Nanobody mutations against a Chitinophaga winged helix-turn-helix protein

The target is a winged helix-turn-helix domain-containing protein from Chitinophaga, possibly one domain of it.

Target sequence: MERIIKTSYYDPEANEFYASHGRPRKVAPEVKKVYKCLYDNANKLISREAIMDNVFGKDNHDINKLYVYISRIRRIIKDHFGSRIHNVRGKGYKLIVPVT

Starting nanobody, numbered sequentially along the chain: QVQLQESGGGLVQPGGSLRLSCSASGSTSGIFIMGWYRQALGKQRELVANINIDGRTYYIDSVKGRFTISRDNAKNMVYLQMNSLKPEDTAVYFCNAVQASSSSRRLVERYWGQGTQVTVSS

Predicted structure:
Amino acid sequence: MERIIKTSYYDPEANEFYASHGRPRKVAPEVKKVYKCLYDNANKLISREAIMDNVFGKDNHDINKLYVYISRIRRIIKDHFGSRIHNVRGKGYKLIVPVT
Amino acid sequence: QVQLQESGGGLVQPGGSLRLSCSASGSTSGIFIMGWYRQALGKQRELVANINIDGRTYYIDSVKGRFTISRDNAKNMVYLQMNSLKPEDTAVYFCNAVQASSSSRRLVERYWGQGTQVTVSS
């Protein structure tokens, strides 16, 4: 019996999230910017400052927004093939993509 | 690698019907979404319909009730039955597949067919 895959997913070229039946999901642009930053650097540490520079701009850092966006992303990607966002204490975040 | 091949396009009058088919070949294990996109002249490619391996579907509003997507998982085939066709349905229709990736850099891979022309004209 072939393995059945039921998962939501992310298309990095379109920067779009999809439900498990292929419906486009409505996700806020800044949340998508945070995830794309992590995704493009999968398995590498990215500092909180670098993420905020990319998403908010140098003069507009808002750490509380970043924490909220990371929390939302964790919910969205919960079924994404074992991937997870690791908080590297005092340093930043890493999107862990398992090697299979 | 996955290869997708579409067929069934053509010229029909308004109100007519067409059935598109798409076969997937190659390394097809792990395909969990198949679907159809379309691109009209001068426009961006747009989603038309998707179907997952369980047979759950999504359709854009403009085709609901007129188009039906179905799949045969054993044959790696997806079909689009298009009824009550309108001139605004004129486009190149592309088959699409989403496959779980084995790569540590990507979680999914997307594949596209070469497209089949559908023209609805009196």
């Amino acid at each position: 019996m072939e393995r059945i895959i039921k998962t939501s997913y992310y298309d990095p070229e379109a920067n779009e999230f999809y439900a498990s039946h292929g419906r486009p999901r409505k996700v806020a642009p800044e949340v998508k910017k945070v995830y794309k930053c992590l995704y493009d650097n999968a398995n590498k540490l990215i500092s909180r400052e670098a993420i905020m520079d990319n998403v908010f701009g140098k003069d507009n850092h808002d750490i509380n927004k970043l924490y909220v966006y990371i929390s939302r992303i964790r919910r969205i990607i919960k079924d994404h093939f074992g991937s997870r966002i690791h908080n590297v204490r005092g340093k930043g975040y890493k999107l862990i993509v398992p090697v299979t | 690698q996955v290869q997708l091949q579409e067929s069934g396009g053509g010229l029909v009058q308004p109100g007519g019907s067409l059935r598109l088919s798409c076969s997937a070949s190659g390394s097809t294990s792990g395909i969990f979404i198949m679907g159809w996109y379309r691109q009209a002249l001068g426009k961006q490619r747009e989603l038309v319909a998707n179907i997952n391996i369980d047979g759950r579907t999504y359709y854009i509003d403009s085709v609901k009730g007129r188009f039906t997507i179905s799949r045969d998982n054993a044959k790696n085939m997806v079909y689009l039955q298009m009824n009550s066709l309108k001139p605004e349905d004129t486009a190149v229709y592309f088959c699409n597949a989403v496959q779980a990736s084995s790569s540590s850099r990507r979680l999914v891979e997307r594949y596209w067919g070469q497209g089949t022309q559908v023209t609805v004209s009196s």

Every structure and outcome here is a computed prediction, and none rests on a binding measurement.

1. Problem: What does Y58E in the binder's CDR2 do to the starting design, our first baseline? Solution: Predicted affinity is far lower. Tyr58 lies against the target's Gly22, Arg23 and Pro24, whereas the glutamate variant has no reliable pose. This loop probably needs a ring to rest against it, and a negative charge near Arg23 is no substitute.

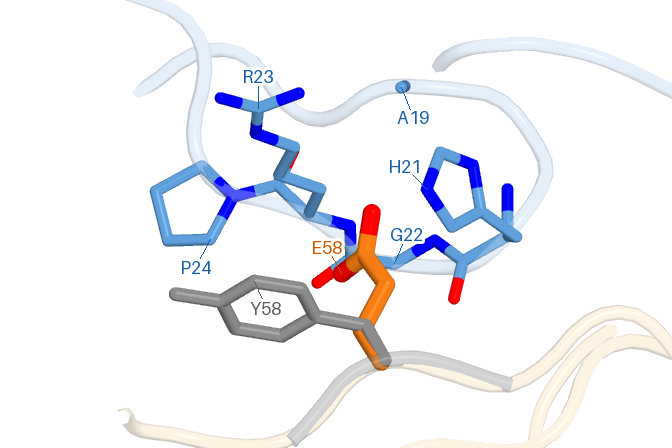
Y58E laid onto the baseline pose by target Gly22, Arg23 and Pro24, with the old side chain gray, the new one orange and target residues blue. Throughout, dashed lines are the polar contacts of just the one model drawn; the text counts only contacts that most of the models share.

2. Problem: How does S103Y in CDR3 compare with the baseline? Solution: The two are about level in the prediction. Serine grazes the target's Val97, and tyrosine only grazes Thr100. The binder's Arg106 takes over from Leu107 in touching and hydrogen-bonding to target Tyr39, while Ser104 loses its backbone bond to target Asn43. The loop seems to trade contacts without net gain, and the baseline stays.

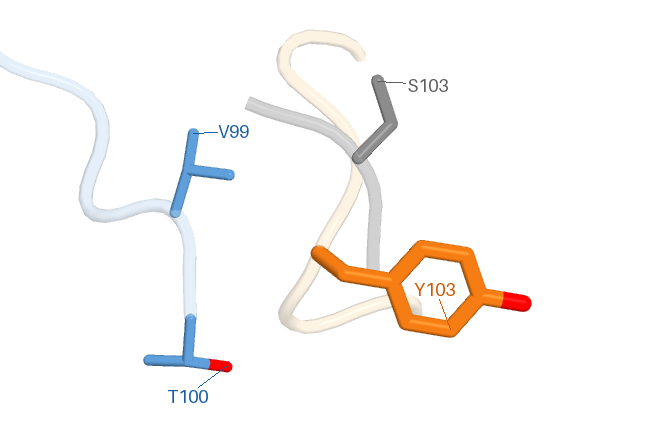
S103Y near target Val99 and Thr100.

3. Problem: What follows from S104E, also in CDR3? Solution: Predicted affinity is essentially unchanged. Glutamate keeps the hydrogen bond to the target's Asn43, as expected for a bond made through the binder's backbone. It also touches target Val99, and the binder's Ile53 settles against target Ile4, but these additions bring no clear benefit. Ser104 stays.

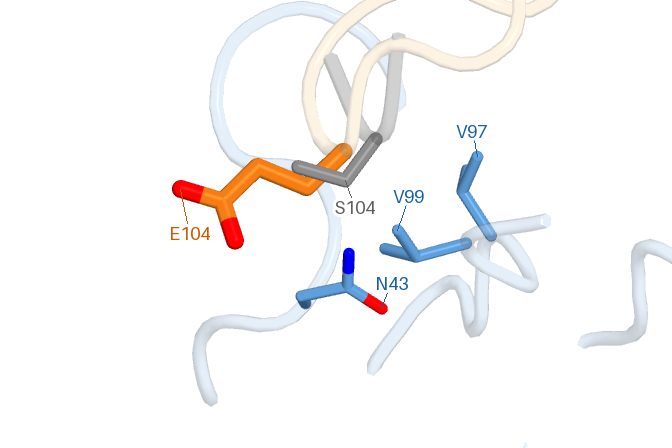
S104E with target Asn43, Val97 and Val99.

4. Problem: What happens with L107V in CDR3? Solution: The variant comes out far behind in the prediction. Leu107 nestles among the target's Tyr39, Phe81, Ser83 and Val97, and its backbone hydrogen-bonds to Tyr39. Valine merely brushes Phe81 and Pro98. The pose shifts, forming some contacts elsewhere but separating binder Phe32 from target Phe81 and breaking binder Asn52's bond to target Ser20. Valine is probably too short to fill this largely hydrophobic site.

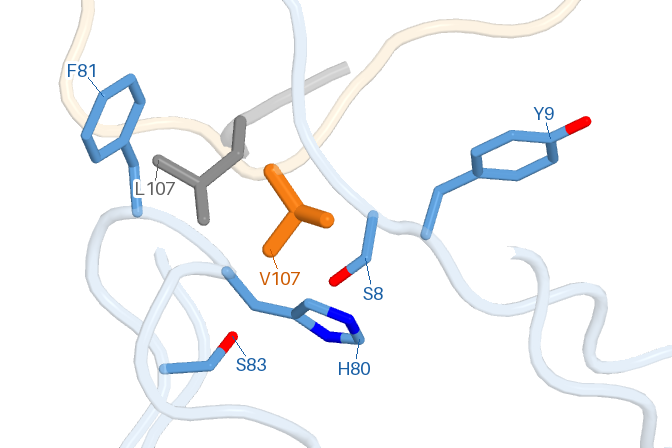
L107V near target His80, Phe81 and Ser83, with the old binder laid onto the new pose.

5. Problem: How do I33D in CDR1, D54K in CDR2 and L107I in CDR3 fare together? Solution: Predicted affinity is much lower, and the binder cannot be placed with confidence. Aspartate puts a charge where Ile33 meets the target's Tyr9 and His21. Lysine brings a positive charge near target Lys6, and isoleucine moves the branch point of the closely fitted Leu107. Any of these could contribute.

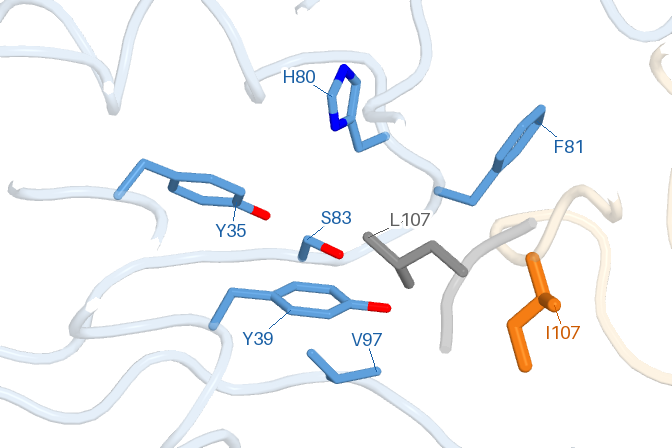
L107I among target Tyr39, Phe81, Ser83 and Val97.

6. Problem: What is the effect of Y58W in CDR2? Solution: It comes out behind in the prediction. Tryptophan still rests on the target's Arg23 and Pro24, but touches His21 in place of Gly22. Being aromatic is evidently not enough: the larger double ring may fit less closely against this loop.

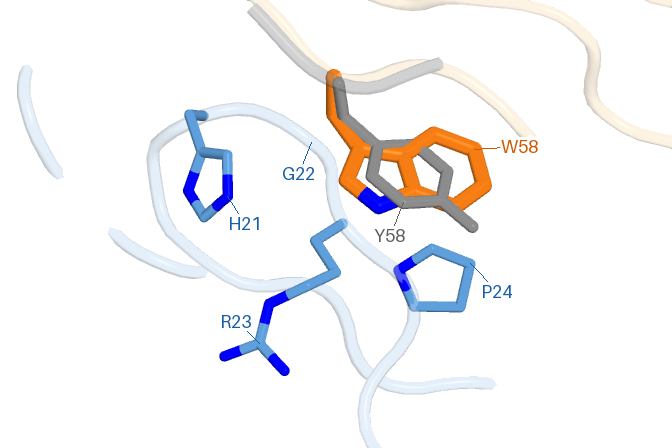
Y58W beside target His21, Gly22, Arg23 and Pro24.

7. Problem: Where do I33M, N52R and R106G, one in each CDR, leave the design? Solution: It falls far behind in the prediction, with no dependable pose. The mutations replace Ile33 against the target's Tyr9 and His21, the Asn52 that hydrogen-bonds to target Ser20's backbone, and the lightly engaged Arg106. Arginine may be too long for asparagine's role, and glycine may loosen CDR3, but the effects cannot be separated.

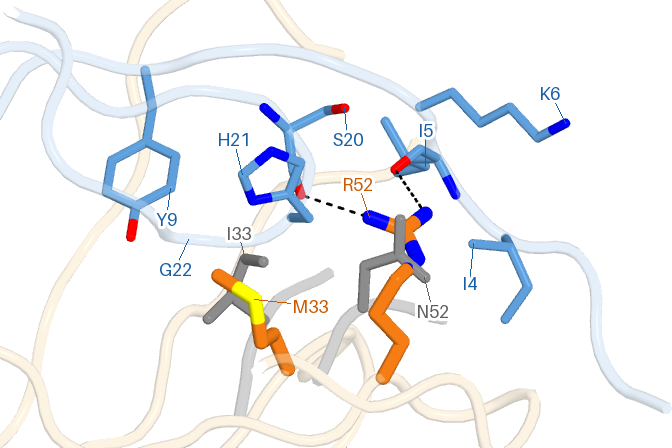
N52R and I33M near target Tyr9, Ser20 and His21.

8. Problem: What do S29G and F32D in CDR1 do alongside R106K in CDR3? Solution: Predicted affinity is far lower, and the pose is uncertain. The binder's Ser29 has no lasting contact and Arg106 only faint ones, whereas Phe32 fits against the target's Ile5, Thr7, Tyr9 and Phe81. Putting a small, charged side chain on that mostly nonpolar patch is the likeliest cause, though it is not tested alone.

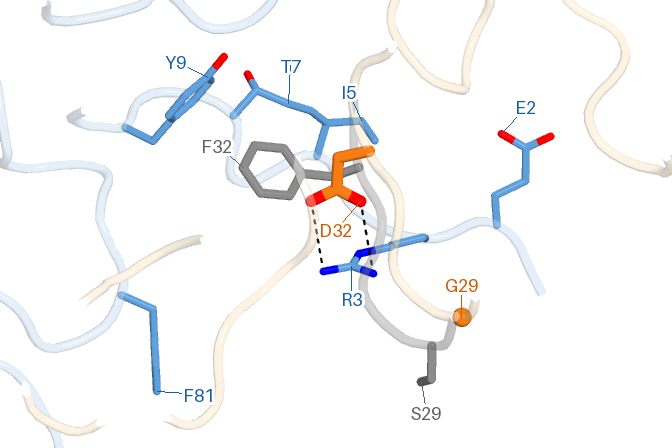
F32D and S29G near target Ile5, Thr7, Tyr9 and Phe81.

9. Problem: How does the combination of S29R and F32I in CDR1 with L107Y in CDR3 perform? Solution: The prediction puts it far behind and offers no trustworthy pose. Arginine replaces a serine with no steady partner, while the other mutations alter two binder residues that flank the target's Phe81. Isoleucine lacks Phe32's flat ring, and tyrosine may overfill Leu107's site, so shape could matter as much as hydrophobicity.

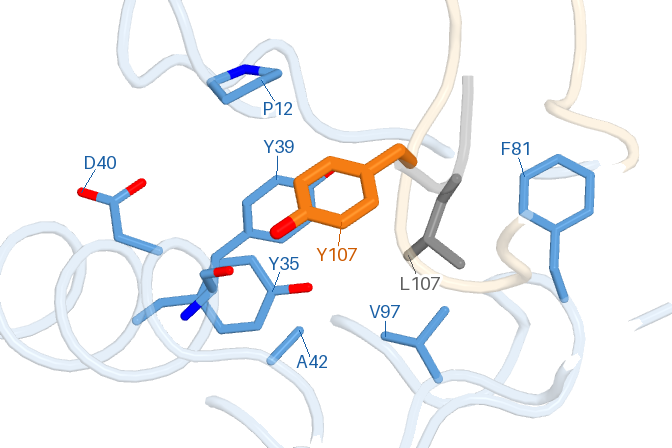
L107Y laid onto the baseline pose near target Tyr39, Phe81 and Val97.

10. Problem: What results from T57Q in CDR2 with A100V and S104T in CDR3? Solution: Predicted affinity is lower. Gln57 loses threonine's slight touch on the target's His21, Val100 meets Ile5 instead of Phe81, and Thr104 lacks the backbone bond to Asn43. The pose shifts, and the binder's Phe32, Asn52 and Tyr58 each lose a contact, although Phe32 gains target Lys6. The two new branched side chains may disturb CDR3, but neither is isolated.

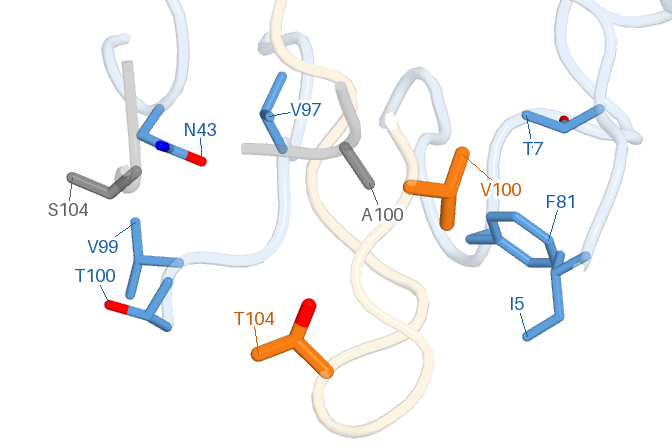
A100V and S104T with target Ile5, Asn43, Phe81 and Thr100.

11. Problem: What do I53L, D54Q and Y58F do together in CDR2? Solution: This variant comes out ahead in the prediction and becomes the baseline. Ile53 and Asp54 only skim the target's N-terminal stretch. Now Leu53 presses against target Ile5, while Gln54 hydrogen-bonds to Ile5's backbone and lies along Lys6. Phe58 keeps target Gly22, Arg23 and Pro24, suggesting that tyrosine's hydroxyl is dispensable. The added contacts plausibly explain the gain, but the credit belongs to the set.

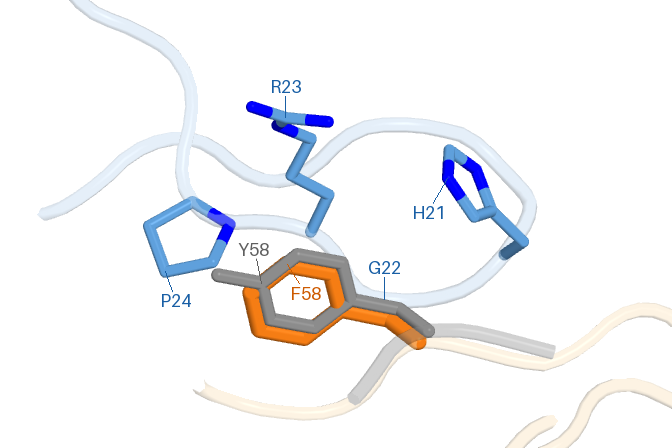
Y58F beside target Gly22, Arg23 and Pro24.

12. Problem: How do A100R, S104G and V108I in CDR3 compare with this baseline? Solution: Predicted affinity is higher, and all three carry forward. Arg100 keeps alanine's contact with the target's Phe81 and also reaches Thr100. Gly104 retains the backbone bond to Asn43, which needs no side chain. Ile108 trades valine's packing against Phe81 for several light touches, and binder Gln54 gains target Ile4. These modest changes do not single out a cause.

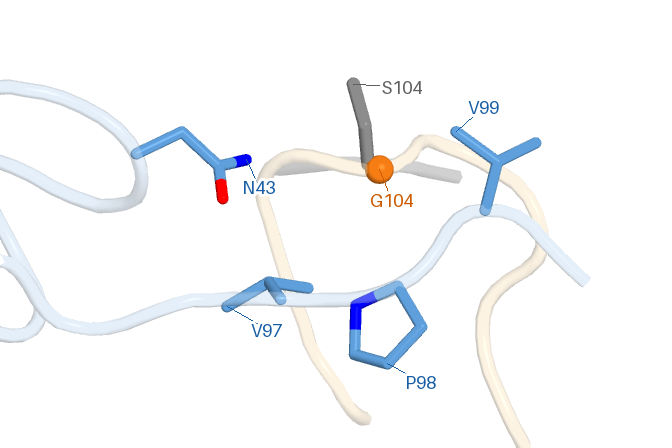
S104G near target Asn43, Val97, Pro98 and Val99.

13. Problem: What comes of I33Y in CDR1, F58Q in CDR2 and R105I in CDR3? Solution: The variant finishes far behind in the prediction and docks differently. Tyr33 keeps the target's Tyr9 but loses His21. Gln58 leaves the Gly22 to Pro24 loop for Phe81, and Ile105 loses arginine's faint contacts. Removing the ring at 58 may contribute, as it seems to with Y58E.

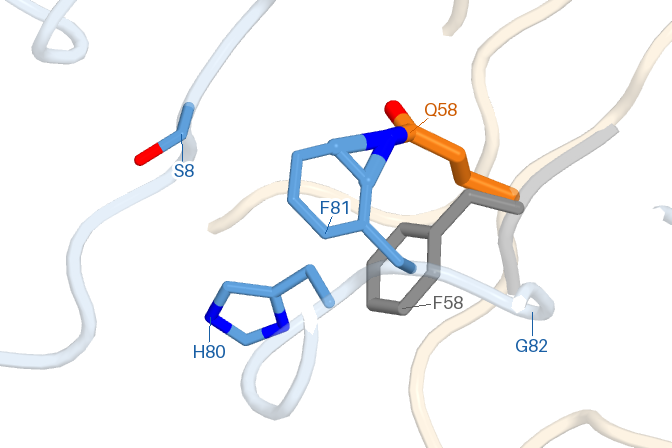
F58Q near target His80 and Phe81, with the old binder laid onto the new pose.

14. Problem: What happens when S29I in CDR1 joins R105P and R110D in CDR3? Solution: Predicted affinity is much lower, and the binder adopts another pose. Arg110's salt bridge to the target's Asp11 is gone, with Asp110 lying by Ile5. Pro105 now meets target Tyr9 and Asp11, and Ile29 has no stable partner. Charge reversal opposite Asp11 is a plausible cause, though proline may also reshape the loop.

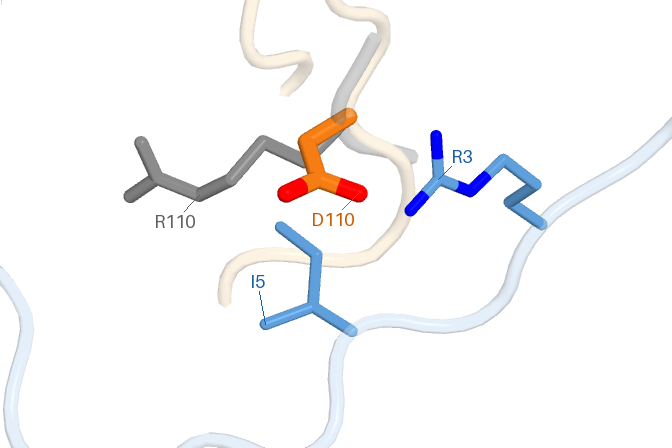
R110D near target Arg3 and Ile5, with the old binder laid onto the new pose.

15. Problem: How do L53I and F58L in CDR2 fare with R106K in CDR3? Solution: They come out far behind in the prediction, and no convincing pose emerges. Ile53 restores a starting residue where leucine contacts the target's Ile4 and Ile5, and Lys106 keeps the charge at a lightly engaged position. Leu58 lacks a flat face for target Gly22, Arg23 and Pro24, making it a reasonable but unproven suspect.

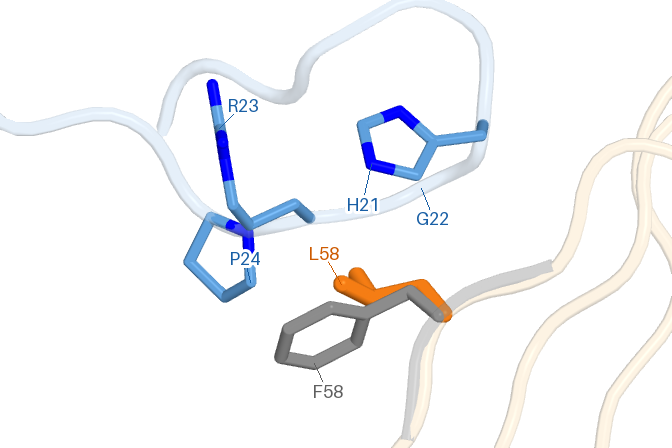
F58L laid onto the baseline pose beside target Gly22, Arg23 and Pro24.

16. Problem: What does Q54Y in CDR2 do? Solution: Predicted affinity stays about the same. Tyrosine rests on the target's Ile5, giving up glutamine's hydrogen bond to that residue's backbone and its contacts with Ile4 and Lys6. The binder's Phe32 and Leu53 also lose Ile5. The ring may compensate, though the contacts do not fully explain the tie. Gln54 stays.

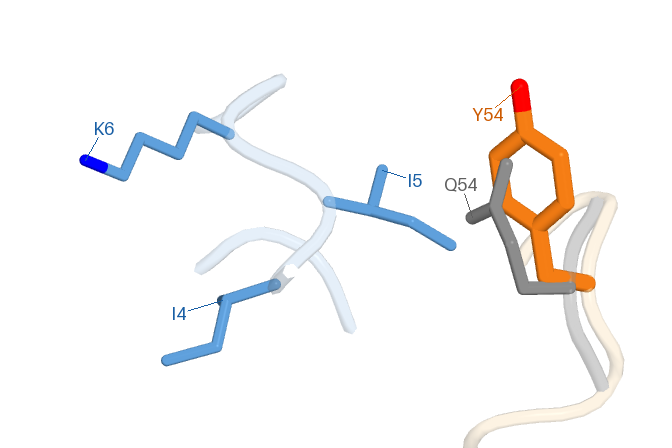
Q54Y with target Ile4, Ile5 and Lys6.

17. Problem: What is the effect of R56E in CDR2? Solution: The variant moves ahead in the prediction and becomes the baseline. Arg56 touches the target's His21 but holds a positive charge close to Lys6. Glutamate forms a salt bridge with that lysine. Turning repulsion into attraction appears to outweigh losing both the His21 contact and binder Gln54's contact with target Ile4.

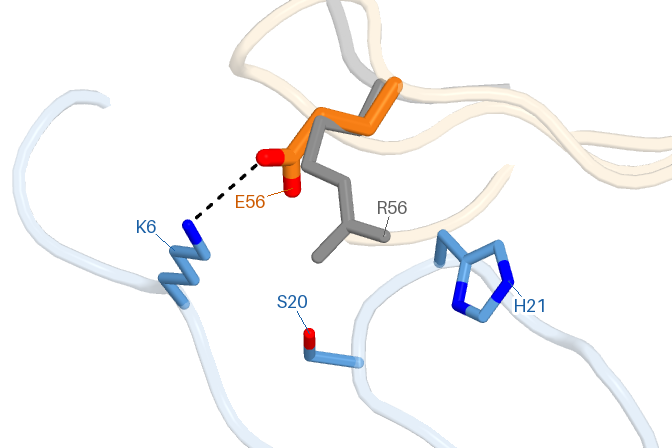
R56E near target Lys6, Ser20 and His21.

18. Problem: What follows from R110V in CDR3? Solution: Predicted affinity is far lower. Arg110 lies against the target's Asp11 and forms a salt bridge with it. Valine has neither the reach nor the charge, and only brushes target Tyr9 and Ser20 to Gly22 in a different pose. This lone mutation suggests that the charge pair helps orient the binder.

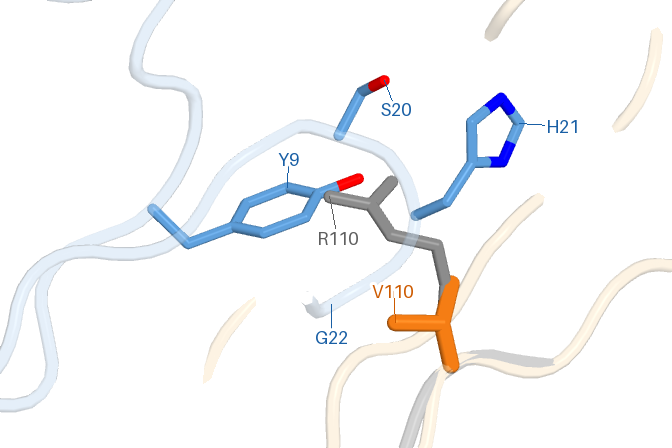
R110V near target Tyr9, Ser20, His21 and Gly22, with the old binder laid onto the new pose.

The best design overall is variant 17, carrying I53L, D54Q, R56E, Y58F, A100R, S104G and V108I. It comes out far ahead of the start in the prediction, with a confidently modelled interface.

Final sequence: QVQLQESGGGLVQPGGSLRLSCSASGSTSGIFIMGWYRQALGKQRELVANINLQGETFYIDSVKGRFTISRDNAKNMVYLQMNSLKPEDTAVYFCNAVQRSSSGRRLIERYWGQGTQVTVSS

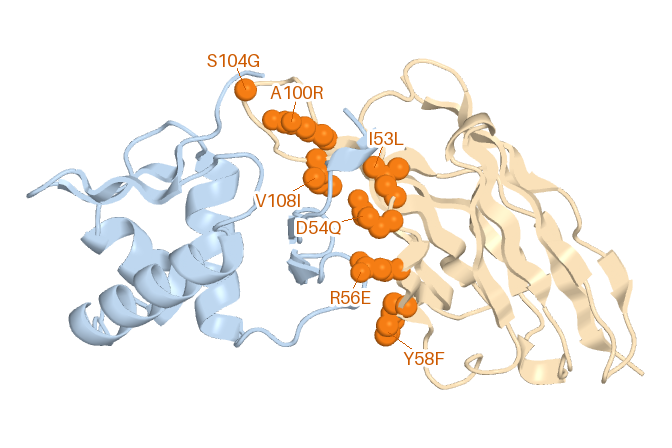
The final complex, with the target pale blue, the binder pale orange and the side chains that differ from the start as orange spheres.

Against this target, the predictions favor closely fitted hydrophobic side chains: leucine at binder position 107 among target Tyr39, Phe81 and Val97, and phenylalanine or tyrosine at 58 against target Gly22 to Pro24. They also favor complementary charges, with binder Glu56 facing target Lys6 and binder Arg110 facing target Asp11.

The modelled interface further relies on binder Phe32 and Ile33 around target Tyr9, and on hydrogen bonds from binder Asn50 and Asn52 to the target backbone, though no single mutation tests these. Leu53 with Gln54 and Phe58 is favored as a set, as is Arg100 with Gly104 and Ile108. Positions 54, 103 and 104 tolerate some variety.

The predictions disfavor shortening Leu107, enlarging or removing the ring at 58, placing a positive charge at 56, and giving up the arginine at 110.